Designing a minibinder against GILT-like protein C02D5.2

The chemical problem at this site is how to cover a surface of mixed character. The target, GILT-like protein C02D5.2 from Endopterygota, presents strands bearing aromatic and aliphatic side chains, next to a loop and helices carrying histidine, serine and glutamate. A binder must bury the greasy parts while replacing the hydrogen bonds that the polar parts make with water. All structures and binding effects here are inferred by computation, and none is observed in an experiment.

The target sequence, possibly one domain of the protein, is: MSMKQRTGALSAFYILYLLHATTAFQVQSTPQPTVNQTLKIGVYYETLCPDSRAFIRNSLYDAMIINGWLKYTELVLVPYGKVSAWTDPATNITTLFCQHGHSECELNALHACIVEHNDVNDQIKLISCLLTGHSTSLDECAKDLMIDVSAAKECKSTRSTPDILKKYGEMTDALDISFVPSVTFDNKFNRWRQRYFIYNFPVIYCREYDNKFNITLPHC

The starting design, an 87-residue minibinder, is: MSLQDELFKNTAHILVIDAKTKKILSVKSLKYPPGMKEKDIVKMMKKEEKKVIKKLKGKVVSEEFIYNDYDFEGNKGVELWISIIVK

Folding the sequences together gives this model.
């Protein structure tokens, strides 16, 4: 077996073998994936967590957009993280306690509105852009990416933050997710392997896809 | 300003949270005068926290002080609360 990344072994034996195999060279040895063979990935995060920001901007973005794996993925982004909610019984007013302050609550809700009102390709691009700086400017990201965000802005301006985040809190709580970033594969949460998944995401994605479909994707 | 902004404006909170269920059992909100220095707000919160812990009769598992500067759509301020985890 060659220890090199290139298969261009040029020993006389390999060259002779290649010449005899040229007519069969066009036969694919592995099945090619179809768009209906998707791996479902849930990404659970909060907008002001440095580790969440780094994972989404780098590992996730590179896997989905740069490697082109989004078309093989059912990606679900879940902005919530560690939030405690209190509804005052006297006033029926809900207070949200987000780990990095109520500004994180507001940014999580903005992300939730983007998730609800944009296709997944635009979601990951917008959210990655928003997670780059210390201040958020949806208008700046939308302009740079040439993405229409009018529906997401309407969502954020007309709904209360507790109402927007309720669904994402239920999704997070249903899996007992208590640290972010966290990823799921086909709705299964492995709490013991998250650091391994997060720091090795491209390798883990390729393994999970191959395990599910017995297919090696491009760039895997 | 959003309703969430108003709930934290010049107001600190002391939360008691059940360790098992992770539900908030109680919130004590402490309003303070505008312009009060951060160190004095923290001193006020710590004084009140001691009263809350005393009432919990040794059930405290952990506590965390949460301090956040915020700047959302030009609204700047501080957000302060204490989470007391109980069993």
């Amino acid at each position: 077996m060659s220890m090199k990344q290139r298969t261009g072994a040029l020993s006389a034996f390999y060259i002779l073998y290649l010449l005899h195999a040229t007519t069969a060279f066009q036969v694919q040895s592995t099945p090619q994936p179809t768009v209906n063979q998707t791996l479902k990935i849930g990404v659970y995060y909060e907008t002001l967590c440095p580790d969440s920001r780094a994972f989404i901007r780098n590992s996730l973005y590179d896997a989905m957009i740069i490697n082109g794996w989004l078309k093989y993925t059912e990606l679900v982004l879940v902005p919530y993280g560690k939030v405690s909610a209190w509804t005052d019984p006297a006033t029926n007013i809900t207070t949200l306690f987000c780990q990095h302050g109520h500004s994180e609550c507001e940014l999580n809700a903005l992300h939730a509105c983007i998730v609800e009102h944009n296709d997944v390709n635009d979601q990951i691009k917008l959210i990655s852009c928003l997670l780059t700086g210390h201040s958020t400017s949806l208008d700046e990201c939308a302009k740079d990416l040439m993405i229409d965000v009018s529906a997401a802005k309407e969502c954020k301006s007309t709904r209360s933050t507790p109402d927007i985040l309720k669904k994402y809190g239920e999704m997070t709580d249903a899996l007992d997710i208590s640290f972010v970033p966290s990823v799921t594969f086909d709705n299964k949460f492995n709490r013991w392997r998250q650091r391994y998944f997060i720091y090795n995401f491209p390798v883990i994605y390729c393994r999970e896809y191959d395990n599910k479909f017995n297919i090696t994707l491009p760039h895997c | 300003m959003s309703l969430q902004d108003e709930l934290f404006k010049n107001t600190a909170h002391i939360l008691v949270i059940d360790a098992k269920t992770k539900k908030i059992l109680s919130v004590k909100s402490l309003k303070y005068p505008p312009g009060m220095k951060e160190k004095d707000i923290v001193k006020m919160m710590k004084k009140e926290e001691k009263k809350v812990i005393k009432k919990l009769k040794g059930k405290v598992v952990s506590e965390e002080f949460i301090y956040n500067d915020y700047d959302f759509e030009g609204n700047k301020g501080v957000e302060l609360w204490i989470s007391i985890i109980v069993k």

At the outset, the binder's first helix lies against target Ile93 to Phe97 and reaches His102. Its sheet covers target Trp86 and Phe97 and extends past the Gly101 loop to Glu106. Each variant is made from the running best and compared with it.

In our computational screen, I17F with Y70W is predicted to strengthen binding. Binder Ile17, in the first strand, only grazes target Ser84, whereas Phe17 packs against it. In the third strand, Trp70 rests on target His102 as Tyr70 did, and the backbone of neighbouring Asp71 gains a hydrogen bond to target Ser103. Larger aromatic faces plausibly cover the site more fully, although we cannot divide the credit between them. Both substitutions are carried forward.

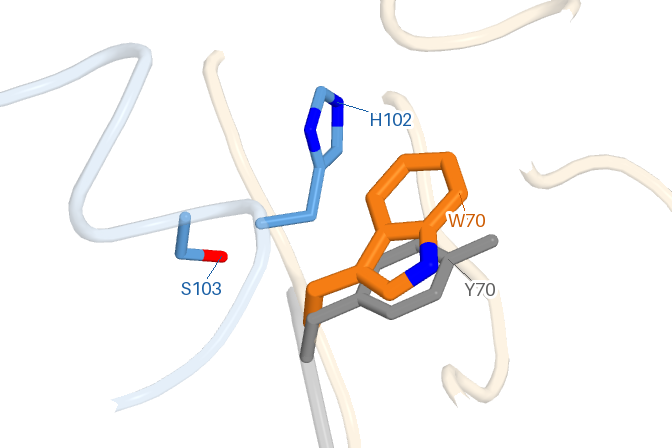
Y70W beside target His102 and Ser103, with the old side chain in gray, the new one in orange and target residues in blue. The close-ups each come from a single predicted structure, whose polar contacts are dashed; only those that persist from model to model count as bonds in the text.

As a result of L25V, predicted affinity is neither gained nor lost. Binder position 25, in the second strand, makes only glancing contact with target Trp86 as either leucine or valine. Shortening so peripheral a side chain probably uncovers little. Leu25 stays.

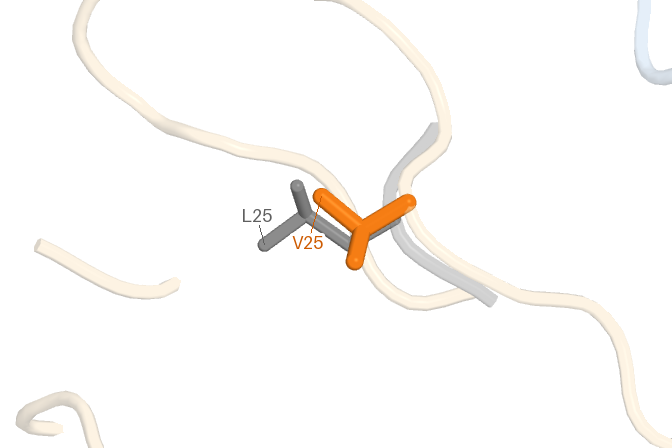
L25V, with no target residue near enough to be drawn.

Our calculations indicate that D71N with F72S is about neutral toward complex formation. Binder residue 71 bonds to target Ser103 through its backbone, which asparagine supplies just as aspartate does. Phe72 packs against target Glu106, Leu107 and Lys156, while Ser72 merely brushes His102 and Glu106. Giving up that packing at no evident cost suggests it is dispensable, unless D71N compensates. Neither substitution is kept.

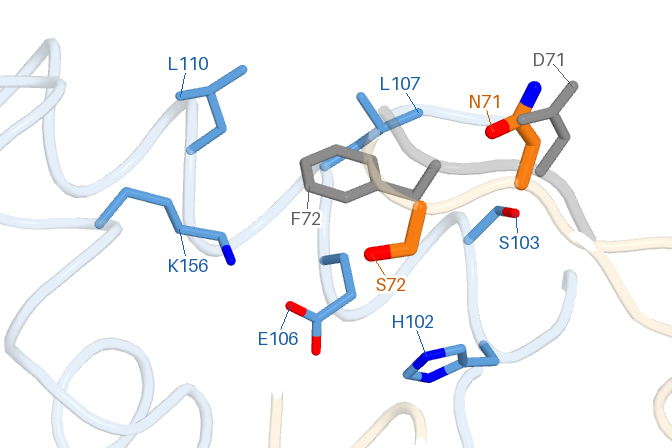
F72S and D71N, with target residues including His102, Ser103, Glu106, Leu107 and Lys156.

The binder carrying V27L roughly matches the running best in modelled binding. Valine and leucine at this second-strand position both lie against target Trp86 and Phe97. An aliphatic group suits these rings, and the extra carbon finds no new partner. Val27 is retained.

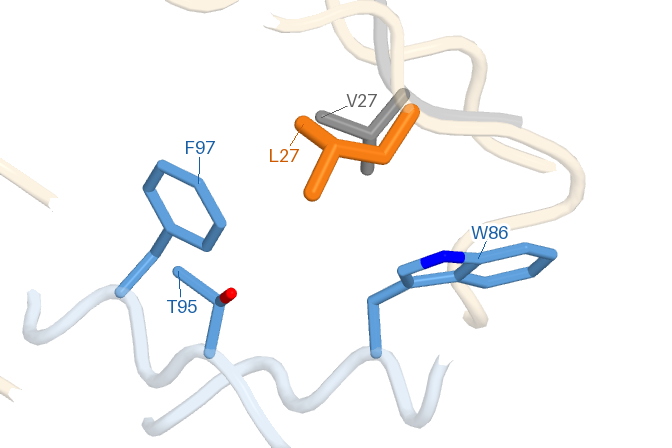
V27L beside target Trp86, Thr95 and Phe97.

Carrying L15Y and W70S, the binder is predicted to be severely impaired in binding. No reliable pose emerges, so we can reason only from the old contacts. Binder Leu15, in the first strand, packs against target Phe97, where a bulkier tyrosine may not fit, and serine cannot replace the broad face that Trp70 offers target His102. Either change could be responsible, and both are dropped.

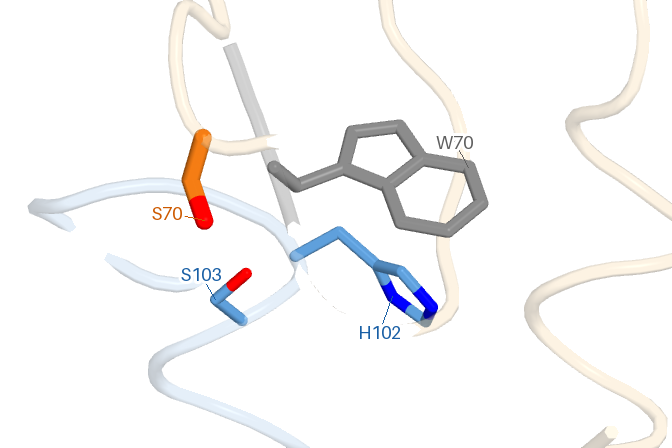
W70S near target His102 and Ser103, with the variant laid onto the earlier design's pose.

In the screen, F8N with N68S is predicted to weaken binding greatly. Here too the complex cannot be modelled with confidence. Phe8, on the binder's helix, spans target Thr95, Phe97 and His102, and third-strand Asn68 sits against target Gly101. Exchanging a central aromatic ring for a small amide is the likelier cause, but the pair does not isolate it. The running best stands.

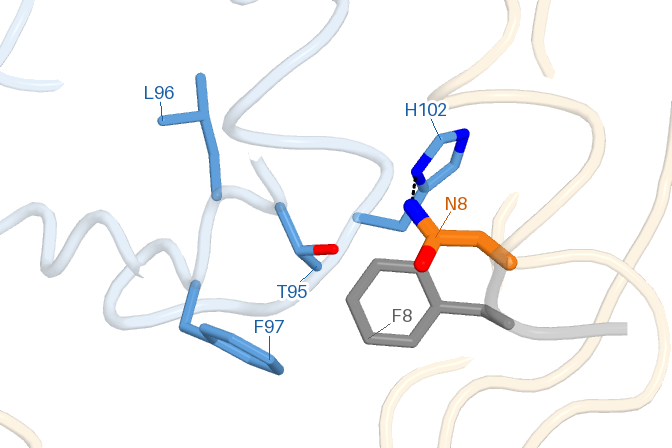
F8N among target Thr95, Leu96, Phe97 and His102.

With Y67R, affinity is predicted to be gained. Neither tyrosine nor arginine at this third-strand position touches the target steadily, so direct contact does not explain the result. Elsewhere, binder Gln4 gains packing on target Leu96, Asn68 on His100, and Glu79 gains a hydrogen bond to His102. The binder loses its Asp71 bond to Ser103 and its Phe72 contact with Leu107. A small shift in how it sits is one possible reading. Arg67 joins the running best.

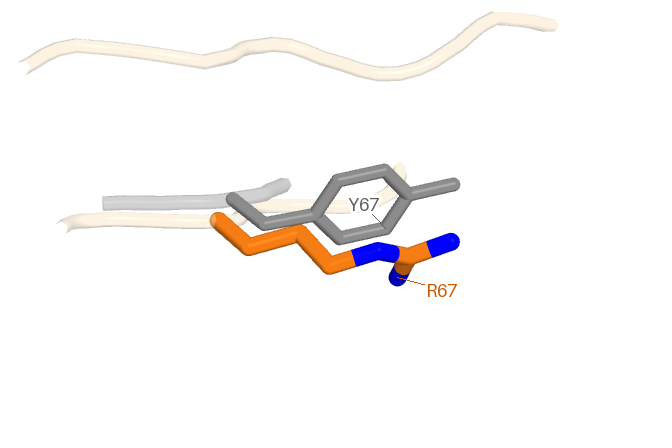
Y67R, with no target residue within drawing range.

The calculations indicate that H13V with W70N disfavors complex formation. In the binder's first strand, Val13 keeps the contact that His13 makes with target Phe97. Asn70 hydrogen-bonds to target Ser103 but gives up the tryptophan's packing on His102. Binder Phe72 and Trp81 pick up contacts, while Gln4 and Leu7 lose packing on target Leu96 and Ile93, and Glu79 loses a bond to His102. A new hydrogen bond may be poor payment for an aromatic face, though H13V could share the blame. Both are discarded.

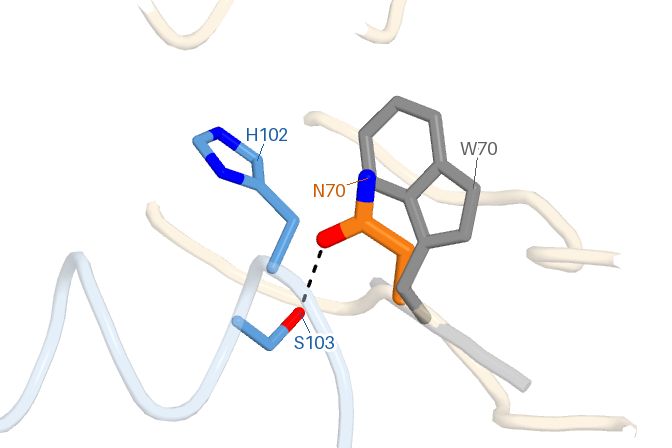
W70N beside target His102 and Ser103.

The variant with L15H is predicted to underperform the running best. Histidine still touches target Phe97, but binder Phe17 comes away from Ser84, and a new salt bridge from binder Lys22 to target Asp176 does not make up the difference. Burying a polar ring costs hydrogen bonds to water, so we infer that this spot prefers a nonpolar aliphatic side chain. That also fits the earlier variant containing Tyr15. Leu15 stays.

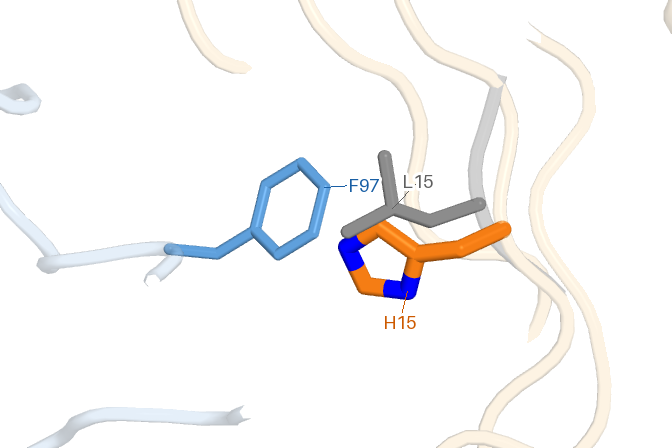
L15H next to target Phe97.

Carrying Q4N, the binder is greatly impaired in computed binding. Gln4 reaches from the binder's helix to hydrogen-bond with the backbone of target Thr94 and Leu96, and packs against Leu96 and Pro162. Asparagine, with the same amide but one methylene fewer, instead bonds to target Glu106 and touches Thr161. Binder Leu7 also leaves Ile93 and Glu79 loses a bond to His102, despite new contacts with Ser103. Backbone groups in a strand are held in place, so the amide probably needs its full reach to meet them. Gln4 is retained.

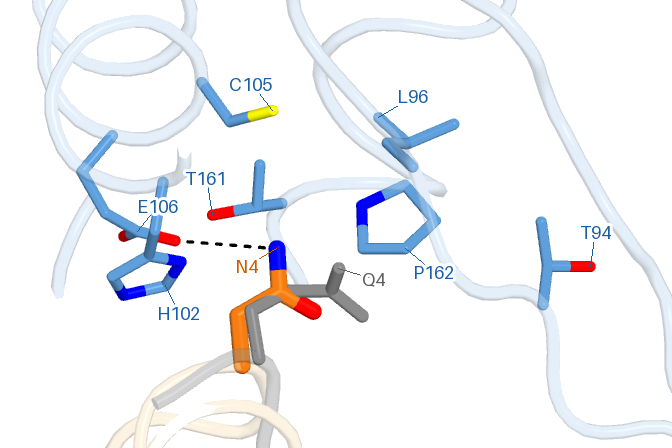
Q4N with target residues including Thr94, Leu96, Glu106, Thr161 and Pro162.

Screened again, now in the presence of Arg67, L25V is predicted to leave binding essentially unchanged. Both side chains again only skim target Trp86, and the substitution is not adopted.

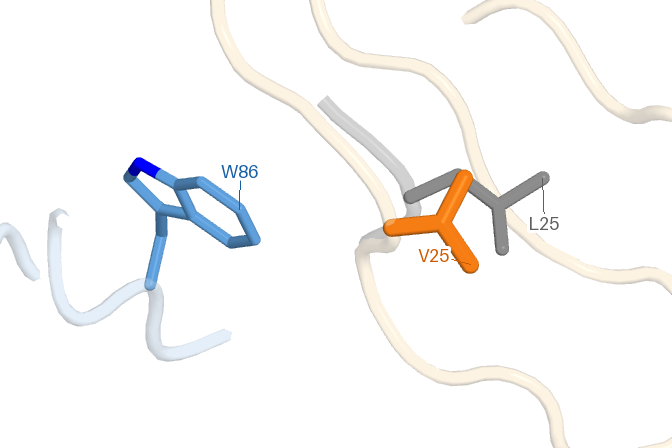
L25V near target Trp86.

As a result of L15Y with E79I, much of the predicted affinity is lost. The model finds no dependable pose. Glu79, in the binder's fourth strand, lies against target Gly101 and His102 and hydrogen-bonds to the histidine's backbone and side chain, which an isoleucine side chain cannot do. Tyr15, however, also appears in an earlier variant without a reliable pose, so we cannot assign the loss to E79I. Neither is kept.

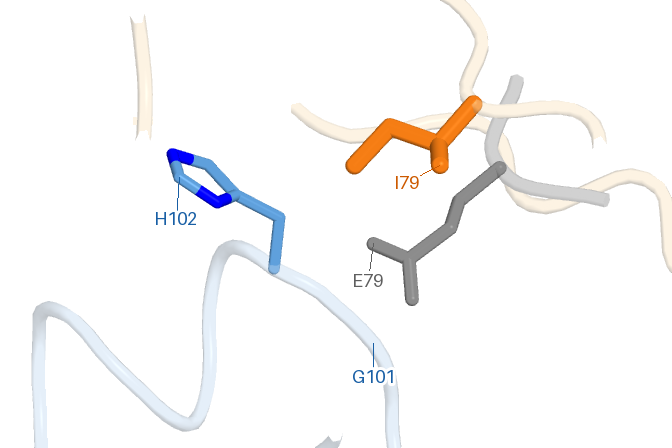
E79I beside target Gly101 and His102.

Our calculations find L25M roughly neutral toward complex formation. Even flexible methionine makes no more than passing contact with target Trp86. Binder position 25 appears indifferent among these nonpolar side chains, and leucine remains.

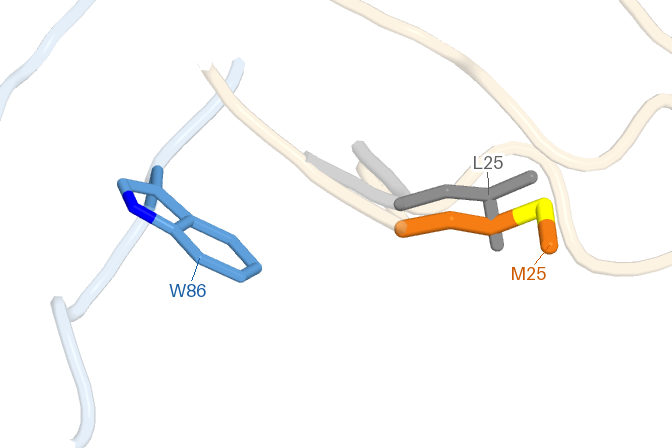
L25M near target Trp86.

The binder carrying E79R falls far below the running best in modelled binding. Arginine still packs against target His102 and hydrogen-bonds to it, but loses the bond to its backbone and the contact with Gly101. Binder Phe8 also loses His102 and Asn68 loses His100, while Phe72 regains Leu107. A carboxylate can accept a hydrogen bond from a backbone NH, whereas arginine's long, positive side chain is a donor, which may explain the mismatch. The substitution is dropped.

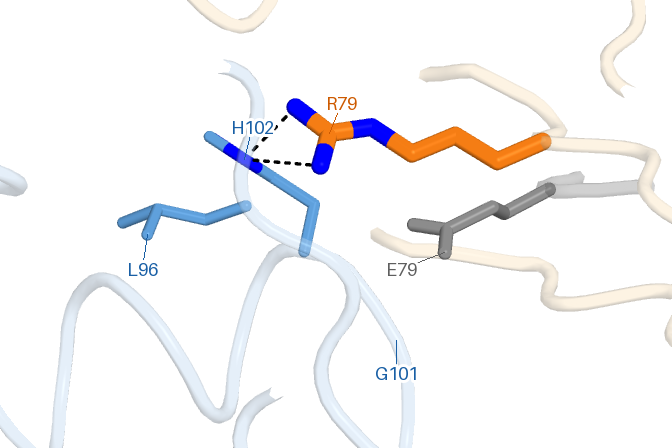
E79R among target Leu96, Gly101 and His102.

Carrying E79D, the binder is predicted to be improved in binding. Aspartate keeps the hydrogen bonds to the backbone and side chain of target His102, along with the packing on it. It no longer touches Gly101, which binder Trp81 now contacts, and Gln4 gains packing on target Glu106. The shorter arm may deliver the same carboxylate with less flexibility to lose and a closer fit around it. Asp79 enters the running best.

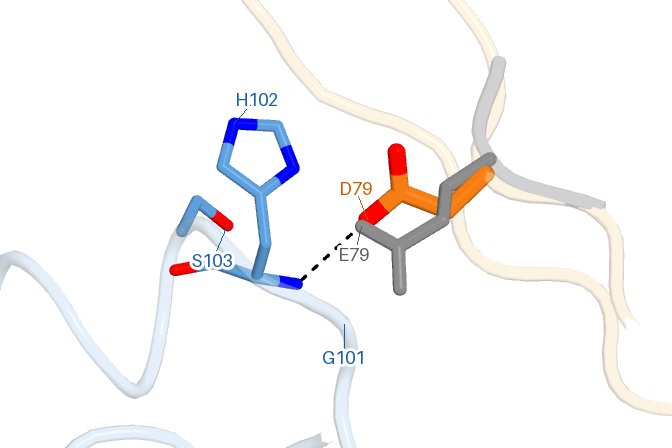
E79D beside target Gly101, His102 and Ser103.

In our screen, F8G with W81I is predicted to weaken binding sharply. Gly8 has no lasting contact where Phe8 covers target Thr95, Phe97 and His102. In the fourth strand, Trp81 lies against target Phe97, Cys98 and Gly101, while Ile81 hardly reaches Phe97. Binder Gln4 also loses its hold on Thr94 and Leu96, although Trp70 and Asp71 gain contacts with Ser103. Removing both rings probably hollows out the interface, and glycine may loosen the helix too. Their separate costs are unknown, and both are discarded.

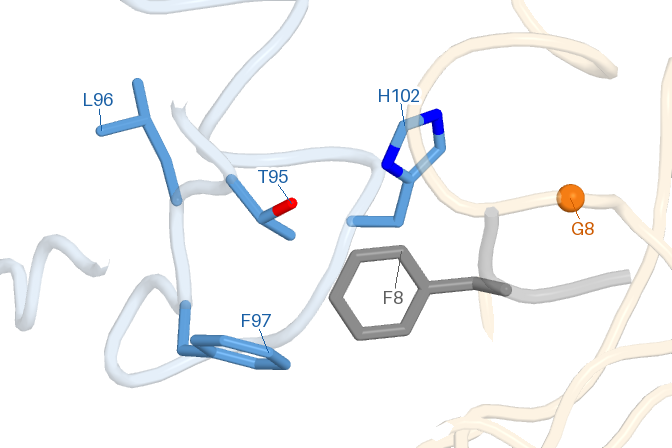
F8G among target Thr95, Leu96, Phe97 and His102.

With N68Y and D79E together, predicted affinity is lost. Binder Tyr68 preserves the packing on target His100 and Gly101 and adds a hydrogen bond to the backbone of Gln99. Glu79 regains Gly101 and keeps the bond to the His102 backbone, but loses that to its side chain. Binder Ser2 loses a hydrogen bond to target Glu106, and Gln4 trades packing on Leu96 and Glu106 for Pro162. Reversing the favorable E79D could account for the decline, so the effect of Tyr68 remains open. Neither is carried forward.

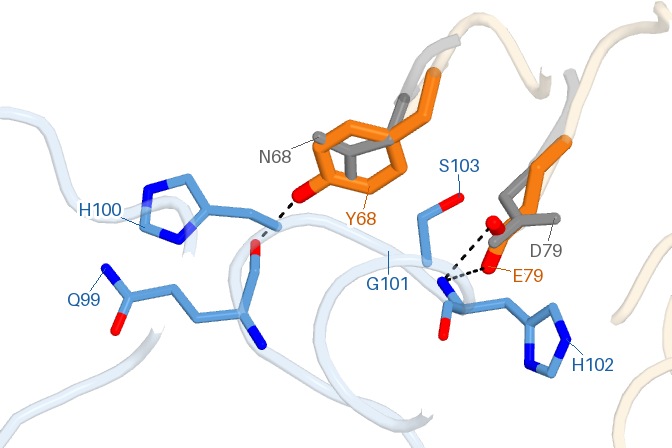
D79E and N68Y along target Gln99, His100, Gly101, His102 and Ser103.

The best design overall carries I17F, Y67R, Y70W and E79D. It is predicted to bind far better than the starting design, with a confidently modelled interface.

Its sequence is: MSLQDELFKNTAHILVFDAKTKKILSVKSLKYPPGMKEKDIVKMMKKEEKKVIKKLKGKVVSEEFIRNDWDFEGNKGVDLWISIIVK

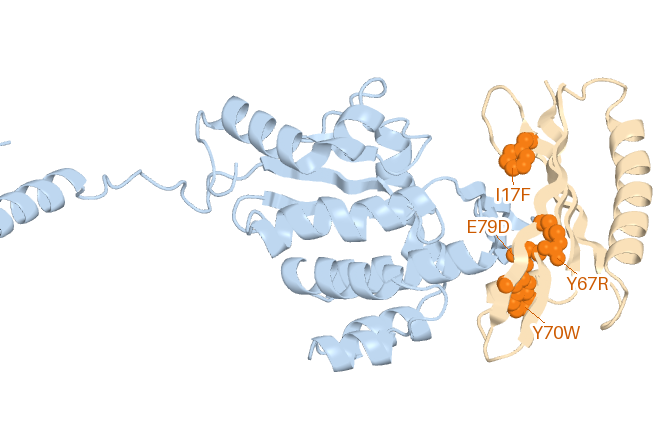
The final complex, with the target in pale blue, the binder in pale orange and side chains that differ from the start as orange spheres.

The predictions favor a binder that surrounds target Phe97 with nonpolar surface while meeting nearby polar groups at the proper distance. Single substitutions give the firmest guidance: glutamine at binder position 4 to reach the Thr94 and Leu96 backbone, leucine at 15 against Phe97, and a carboxylate at 79, preferably aspartate, for His102. Arg67 is also favored, for reasons the contacts leave unclear. Paired substitutions support, less directly, large aromatics at 8 and 81 around Phe97, at 70 on His102, and at 17 on Ser84. Positions 25 and 27 tolerate the nonpolar alternatives tried, and Phe72 appears dispensable. The predictions argue against shortening Gln4, placing a polar ring at 15, putting arginine at 79, or trading the central aromatics for small side chains.